The target is a putative CopG-family transcriptional regulator from Thermogladius, possibly a single domain of it.

Target sequence: MKRRRFGISLPEELACELDRISREHGLDRSSVIATAVEKYVEGMSHYKNRHECLGVCIAVTEGEPNLRLEEFREVVVGYYHNHAKGLCLNIFVLRGDSNKVLELYYKLKKSSKKTVLVPLH

Starting minibinder: MKDSSYTVKVIGMPPPLQRFVRRLAEKLGDMTLSEFLRKVRKERKKYSKNPDEPDSIIIVFERQ

This is the structural model for those sequences.
Amino acid sequence: MKRRRFGISLPEELACELDRISREHGLDRSSVIATAVEKYVEGMSHYKNRHECLGVCIAVTEGEPNLRLEEFREVVVGYYHNHAKGLCLNIFVLRGDSNKVLELYYKLKKSSKKTVLVPLH
Amino acid sequence: MKDSSYTVKVIGMPPPLQRFVRRLAEKLGDMTLSEFLRKVRKERKKYSKNPDEPDSIIIVFERQ
Repeated sequence: MKRRRFGISLPEELACELDRISREHGLDRSSVIATAVEKYVEGMSHYKNRHECLGVCIAVTEGEPNLRLEEFREVVVGYYHNHAKGLCLNIFVLRGDSNKVLELYYKLKKSSKKTVLVPLH
Repeated sequence: MKDSSYTVKVIGMPPPLQRFVRRLAEKLGDMTLSEFLRKVRKERKKYSKNPDEPDSIIIVFERQ
């Protein structure tokens, strides 16, 4: 079996959790990371095939999003906004072309403190 | 194209503000979400003097 070596750098808290999980399951660190990467790649494969997507995107921003809804009008079916103490919670209900949904997600991710995309179909 | 058009519905606002938001939504192609929210918030302040009132907006885009 051919393996490729490289190093990574993780926040201390995340590294500590990785160590705990590795001990708990009797696995080395590389095996845990490989499993996590495999899950991430499989999730991204969901969007490789163009399809009708139903999902929810949640974005926490410091101000109102500088986003032109006309660009994403075809996929946004609902929007909730709440603003308190310098933070905005944005929830987008999405239905439509999966490529466009993913484009919106990455655009929000670039300008958000936290962004989550949850596929529902 | 017309088959991509939306009906905008705003939840939890008094009728004058709902009418304002609907008229503003006719211009969504010309403004950012940031600009839209700022205008709605500014107009909302004309109807409320309570600084502790929740600042939330719910918009539903119903496809035609």

All structures and binding effects here come from computation, not experiment.

Problem 1. The binder's Leu28, in its first helix, only grazes target Arg73. What does L28A do?

Solution. The mutation is predicted to be tolerated. Ala28 rests against target Leu69, as does binder Phe36, while binder Phe61 loses that contact. These exchanges may cancel out, and the starting sequence remains the working design.

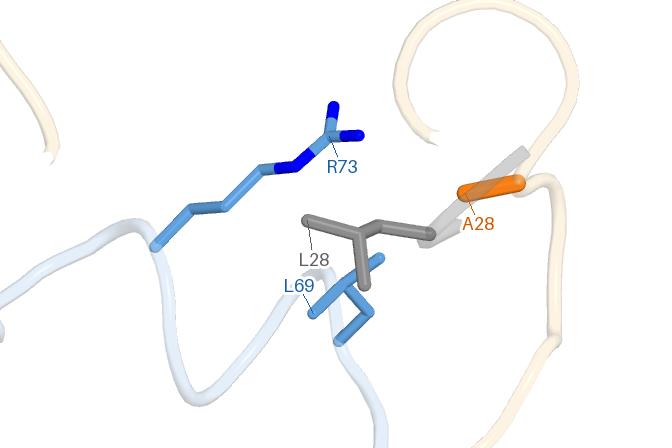
L28A near target Leu69 and Arg73, with the old side chain gray, the new one orange and target residues blue. Here and below, any dashes link polar atoms that lie close in one sampled model; the text follows the consensus of the predictions, so the two can differ.

Problem 2. Leu33, in the binder's second helix, sits against target Pro65, Leu67, Tyr79 and Phe92. Ile59 and Phe61, in its second strand, make backbone hydrogen bonds to target Tyr79 and Val77, respectively. How do L33I, I59V and F61Y fare together?

Solution. The variant comes out behind in the prediction, with no reliable binding geometry. Branching near the backbone at 33 or a new hydroxyl at 61 could disturb nonpolar packing, but the effects cannot be separated.

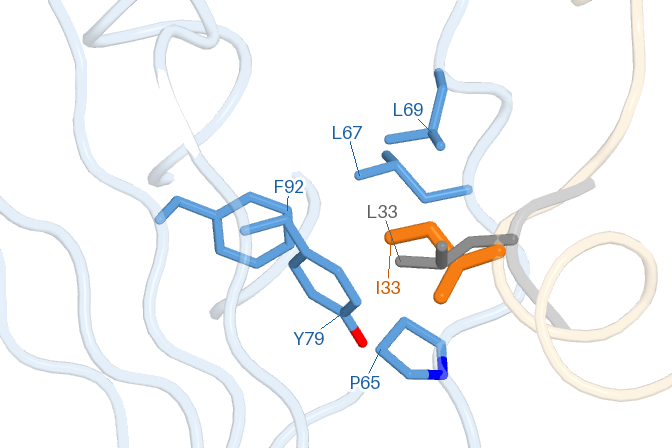
L33I among target Pro65, Leu67, Tyr79 and Phe92.

Problem 3. Binder Arg41, in the second helix, forms a salt bridge with target Glu64 and a hydrogen bond to His81. Binder Arg63, in the second strand, bonds to the backbone of target Glu74 and Arg95, close to the latter's positive charge. What follows from R41N and R63T?

Solution. Predicted binding is essentially unchanged, and the working design stays. Asn41 hardly reaches Glu64, and Thr63 has no lasting partner. Relief of the repulsion from Arg95 may offset the lost bonds.

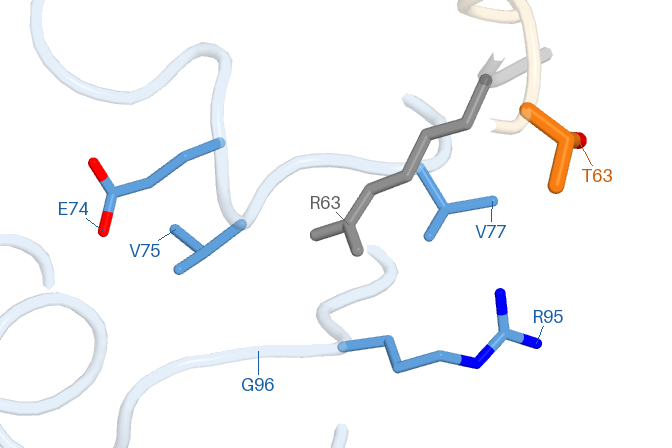
R63T beside target Glu74, Val77 and Arg95.

Problem 4. Binder Leu33 occupies the nonpolar patch around target Phe92. In a binder loop, Asp55 pairs its backbone with target His83, and Ser56 touches Tyr80 and Asn82. What is the effect of L33E, D55E and S56A?

Solution. The set is predicted to be damaging, and the binder cannot be placed with confidence. A carboxylate in a nonpolar patch is a plausible cause, though the loop mutations may contribute.

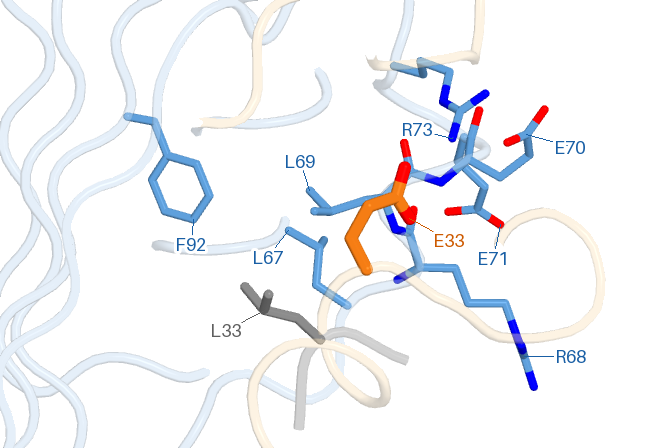
L33E, with the variant overlaid on the earlier pose, near target Leu67, Leu69, Glu70 and Phe92.

Problem 5. On the binder's strands, Tyr6 leans on target Arg73, Ile58 lies against Tyr80, and Arg63 bonds to the backbone of Glu74 and Arg95. How does a variant with Y6L, I58N and R63I compare?

Solution. It falls behind in the prediction and yields no dependable complex. Several contacts are put at risk at once, so the cause is unresolved.

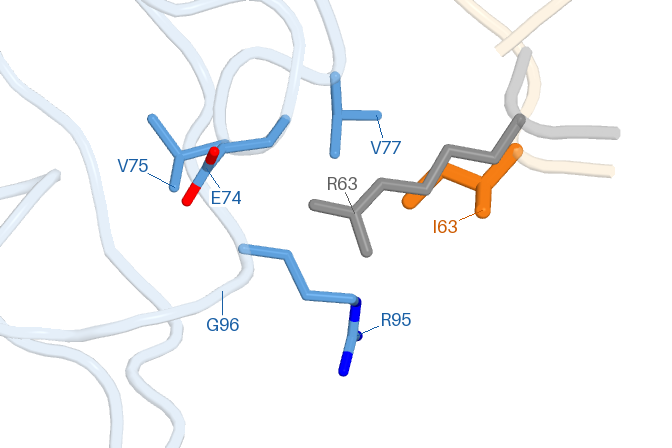
R63I near target Glu74, Val77 and Arg95.

Problem 6. Binder Phe61 presses against target Leu69, Val76 and Val77, with a backbone hydrogen bond to Val77. What does F61L do on its own?

Solution. It is predicted to stabilize the complex greatly, and the variant becomes the working design. Leu61 keeps the backbone bond and both valine contacts, and touches Arg73 instead of Leu69. Binder Tyr6 now reaches target Leu69 and Glu70, and binder Arg38 forms a salt bridge with Glu64. The smaller, still hydrophobic side chain probably lets its neighbors settle closer to the target.

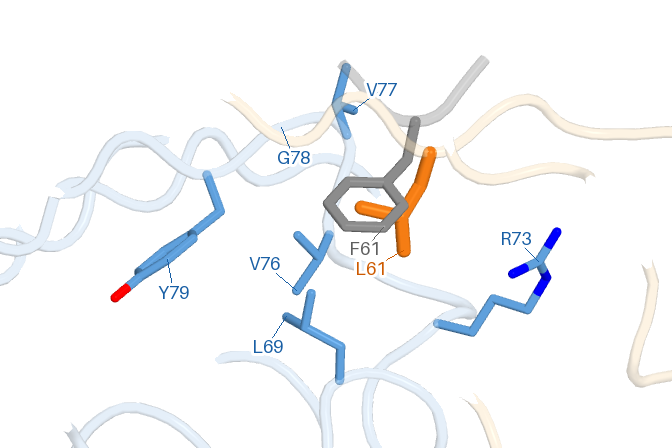
F61L with target Leu69, Arg73, Val76 and Val77.

Problem 7. In the binder's second strand, Ile57 touches target His81 and pairs with its backbone, while Ile58 rests on Tyr80. What happens with I57L and I58T?

Solution. The pair comes out ahead in the prediction and is carried forward. Leu57 bonds to the backbone of His83 instead, suggesting that the strand has slid two residues along the target. Thr58 still rests on Tyr80 and adds a hydrogen bond to Asn82. Threonine, with both a methyl and a hydroxyl, seems suited to this partly polar spot, though either mutation may supply the gain.

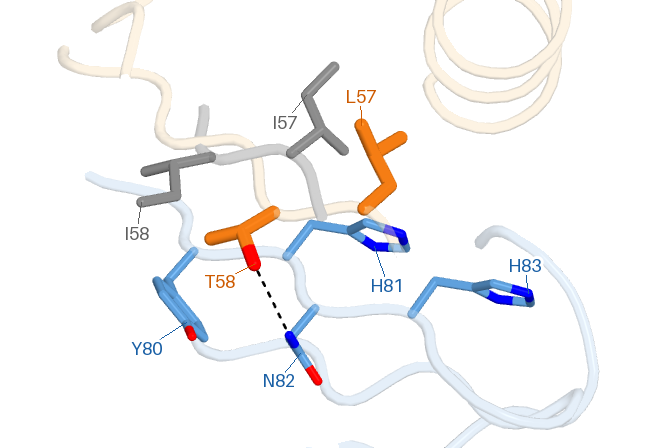
I57L and I58T beside target Tyr80, His81, Asn82 and His83, with the old binder overlaid on the new pose.

Problem 8. Binder Tyr6 contacts target Leu69, Arg73 and Val76, and bonds to the Val76 backbone. Binder Arg44 has no steady partner, and Val60 lies against target Tyr80. How do Y6W, R44A and V60I fare?

Solution. Together they are predicted to be advantageous, giving a new working design. Trp6 covers the same three residues but hydrogen-bonds to Glu70. Ile60 stays on Tyr80, and Ala44 makes no lasting contact. Binder Leu37 also gains contact with target Tyr79. The larger side chains at 6 and 60 may bury more surface, but their shares are unknown.

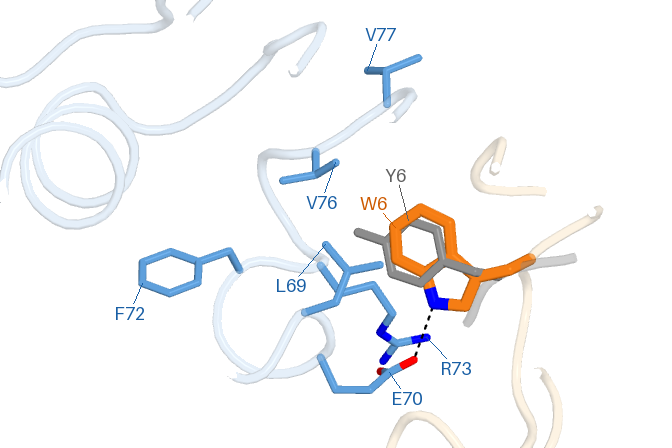
Y6W against target Leu69, Glu70, Arg73 and Val76.

Problem 9. Binder Leu28 brushes target Leu69 and Glu70, Asp55 brushes His83, and Thr58 engages Tyr80 and Asn82. What do L28E, D55T and T58S do?

Solution. They are predicted to destabilize the complex severely. Glu28 puts a negative charge near target Glu70, and binder Leu37 leaves Tyr79. Thr55 remains marginal, while Ser58 hydrogen-bonds to both Tyr80 and Asn82. Repulsion at 28 is a likely contributor, although it is not tested alone.

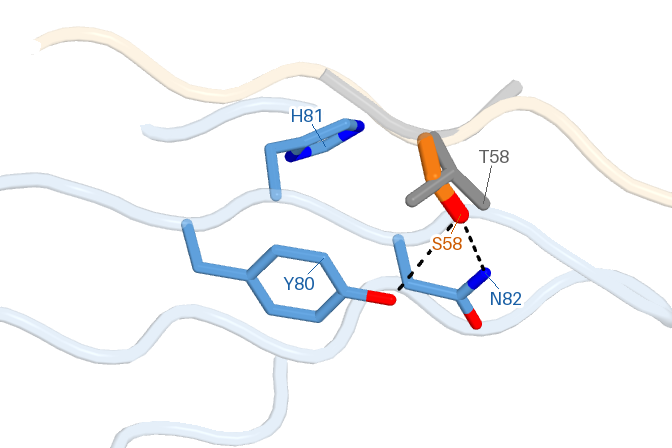
T58S next to target Tyr80 and Asn82.

Problem 10. Binder Leu28 lies at the fringe of the interface. Leu33 now nestles against target Pro65, Tyr79 and Phe92, with a backbone bond to Leu67. What comes of L28M and L33F?

Solution. The variant comes out far behind in the prediction. Met28 stays peripheral, and Phe33 trades Pro65 for packing on Leu67 and Leu69. The binder's Leu37 loses Tyr79, and its Arg38 loses the salt bridge to Glu64. The bulky ring may displace the second helix.

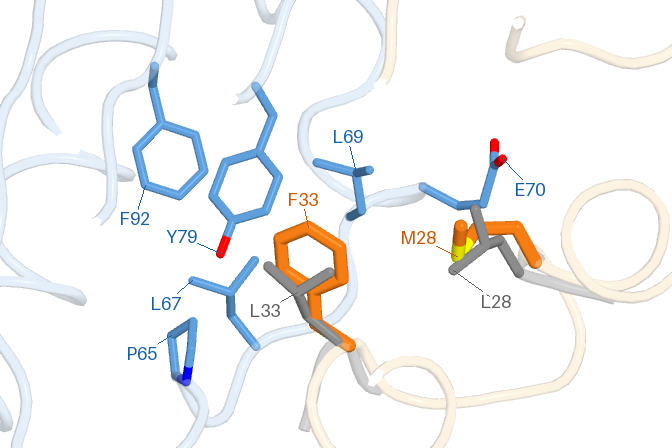
L33F and L28M near target Pro65, Leu67, Leu69, Tyr79 and Phe92.

Problem 11. Binder Leu57 pairs its backbone with target His83. What does the reversion L57I do?

Solution. It is predicted to be damaging. The backbone bond survives and binder Ser56 gains target Ala84, but binder Leu37 loses Tyr79. Side-chain shape at 57 may influence how the helix sits, and the result suggests that I57L contributed to the earlier gain.

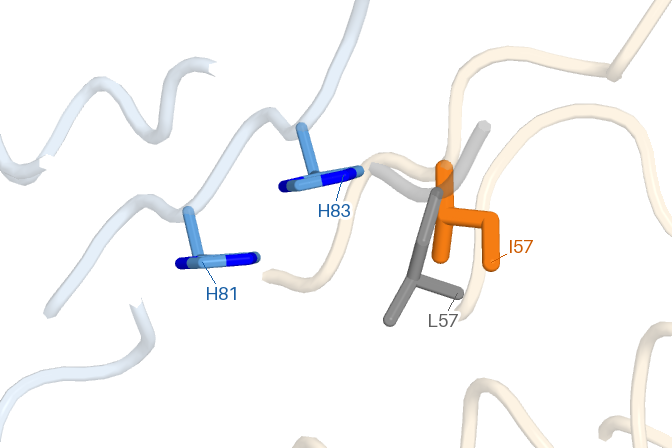
L57I near target His81 and His83.

Problem 12. Binder Arg63 now hydrogen-bonds to the backbone of target Arg73 and Glu74, lies along Arg73 and Val77, and pairs its own backbone with Val77. What is the effect of R63K?

Solution. The prediction shows little difference, so the working design keeps arginine. Lys63 retains everything but the Glu74 bond. Another long, positive side chain apparently does much the same job.

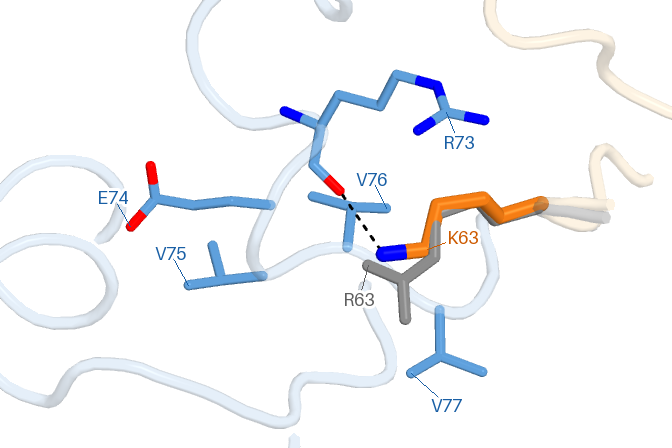
R63K alongside target Arg73, Glu74 and Val77.

Problem 13. Binder Leu28 skims target Leu69 and Glu70, the loop residue Met31 skims Arg68, and Leu33 fills the patch at Pro65, Tyr79 and Phe92. How do L28K, M31Q and L33I fare?

Solution. A large destabilization is predicted. Lys28 finds no steady partner, and Gln31 remains marginal. Ile33 touches more target residues than leucine does, yet binder Leu37 and Arg38 lose Tyr79 and Glu64, respectively. Isoleucine's branching may shift the helix, though the other mutations could share responsibility.

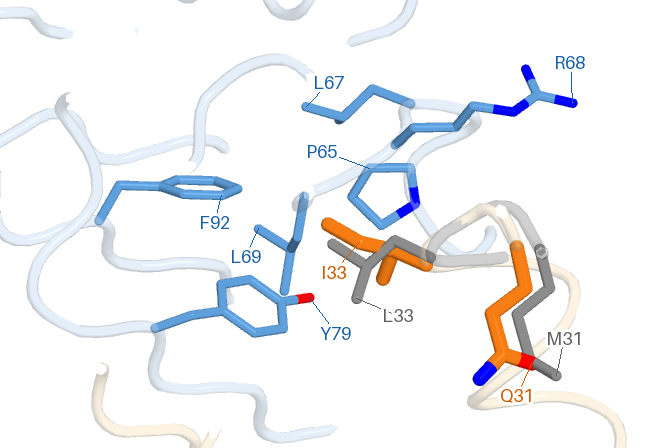
L33I and M31Q near target Pro65, Leu67, Arg68, Tyr79 and Phe92.

Problem 14. Binder Leu61 now packs against target Tyr79 and pairs with its backbone. Leu33 touches the same tyrosine, while Leu28 is peripheral. What results from L28F, L33D and L61K?

Solution. The combination is predicted to be highly damaging, with no trustworthy binding arrangement. Two nonpolar contacts become charged, and stripping water from those charges is probably costly.

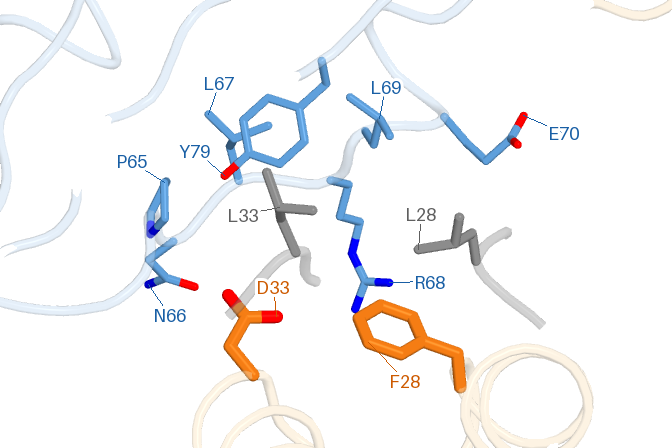
L33D and L28F near target Pro65, Leu67, Leu69 and Tyr79, with the variant overlaid on the earlier pose.

Problem 15. In the binder's second helix, Leu33 contacts target Pro65, Tyr79 and Phe92, and Arg38 forms a salt bridge with Glu64. What do L33I and R38A do?

Solution. This variant comes out behind in the prediction. Ile33 moves from Pro65 toward Leu67 and Leu69, Ala38 has no steady contact, and binder Leu37 again loses Tyr79. Either the altered packing or the loss of the arginine could account for it.

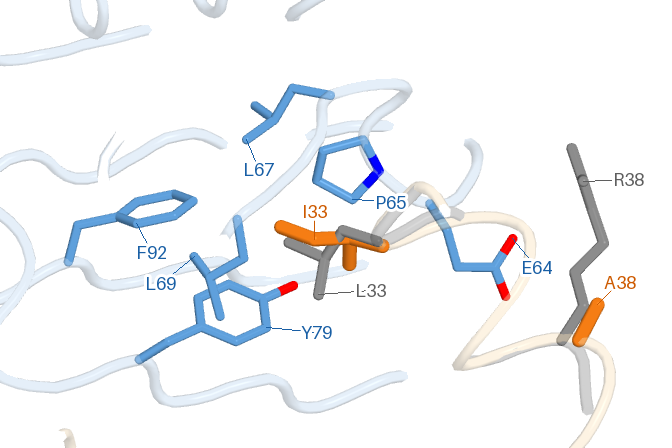
L33I and R38A with target Glu64, Pro65, Tyr79 and Phe92.

Problem 16. Lys2, in the binder's N-terminal loop, has no lasting contact with the target. What does the charge reversal K2D do?

Solution. It is predicted to be tolerated, and the working design is unchanged. Asp2 also stays clear of the target. The salt bridge from binder Arg38 to target Glu64 disappears, which suggests that this bond alone is not decisive.

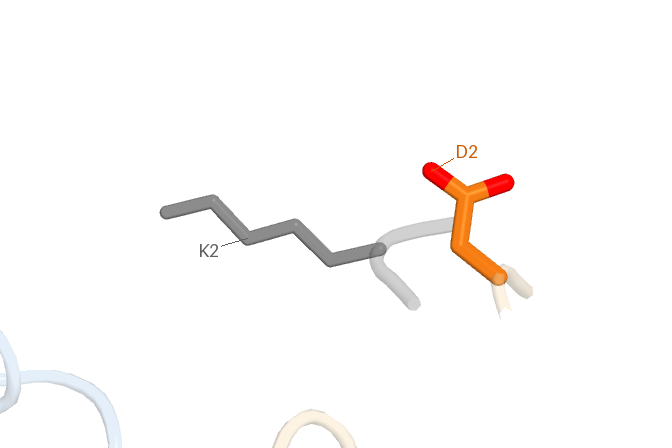
K2D, with the old binder overlaid on the new pose and no target residue near enough to draw.

Problem 17. Binder Leu33 sits in its nonpolar patch, Arg38 pairs with target Glu64, and Arg63 bonds to the backbone of Arg73 and Glu74. How do L33E, R38Q and R63K compare with the working design?

Solution. The prediction puts them far behind. Glu33 leaves the patch and forms a salt bridge with Arg73, but lies close to the negative Glu70. Gln38 scarcely touches Glu64, and binder Trp6 loses target Leu69 and Glu70. Since R63K is tolerated alone, the other two mutations are the likelier causes.

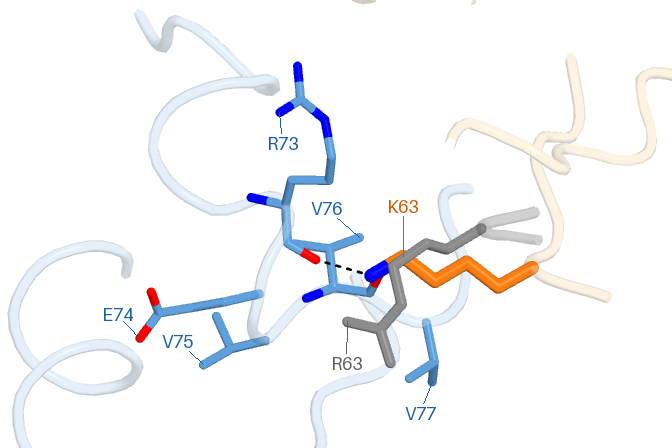
R63K near target Arg73, Val76 and Val77.

Problem 18. Binder Leu33 contacts target Pro65, Tyr79 and Phe92. Binder Ser34 touches Glu64 and bonds to the Pro65 backbone, and Ile60 lies on Tyr80. What follows from L33R, S34D and I60Y?

Solution. They are predicted to destabilize the complex greatly, leaving its geometry uncertain. Arg33 would bring charge to a nonpolar patch, Asp34 could repel Glu64, and Tyr60 adds bulk, so any of them may contribute.

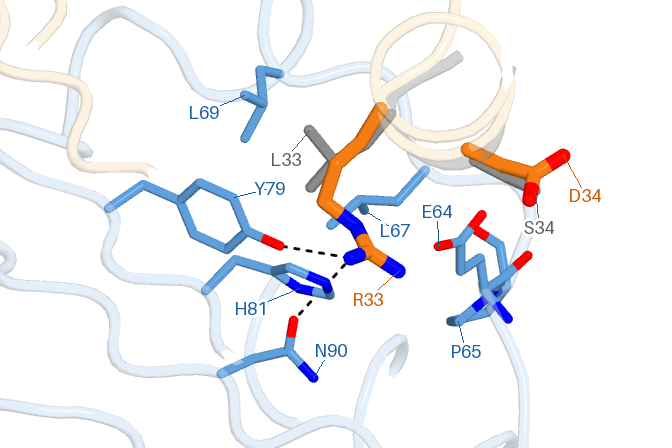
L33R and S34D near target Glu64, Pro65, Leu67 and Tyr79.

The best design overall is the variant from Problem 8. It carries Y6W, R44A, I57L, I58T, V60I and F61L, and comes out far ahead of the start in the prediction, with a confidently modelled interface.

Final sequence: MKDSSWTVKVIGMPPPLQRFVRRLAEKLGDMTLSEFLRKVRKEAKKYSKNPDEPDSLTIILERQ

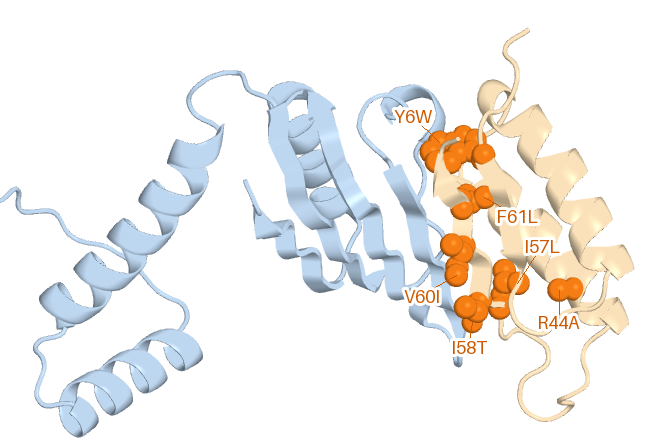
The final complex, with the target pale blue, the binder pale orange and side chains that differ from the start as orange spheres.

The predictions favor a binder strand whose residues 57, 59, 61 and 63 pair by backbone hydrogen bonds with target His83, His81, Tyr79 and Val77. Leucine is preferred to isoleucine at 57 and, in the starting design, strongly preferred to phenylalanine at 61. Thr58 and Ile60 cover target Tyr80, with the threonine also bonding to Asn82, and either arginine or lysine serves at 63. On the neighboring binder strand, the large ring of Trp6 spans target Leu69, Arg73 and Val76.

In the binder's second helix, the predictions favor leucines at 33 and 37 against the target surface around Tyr79, with Arg38 and Arg41 facing Glu64, although no single salt bridge appears essential. Every variant that replaces Leu33 falls behind, always in company with other mutations, and several setbacks share the loss of the contact between binder Leu37 and target Tyr79. The changes to avoid appear to be charge at 33 or 61, extra bulk or branching at 33, and acidic side chains beside target Glu64 or Glu70.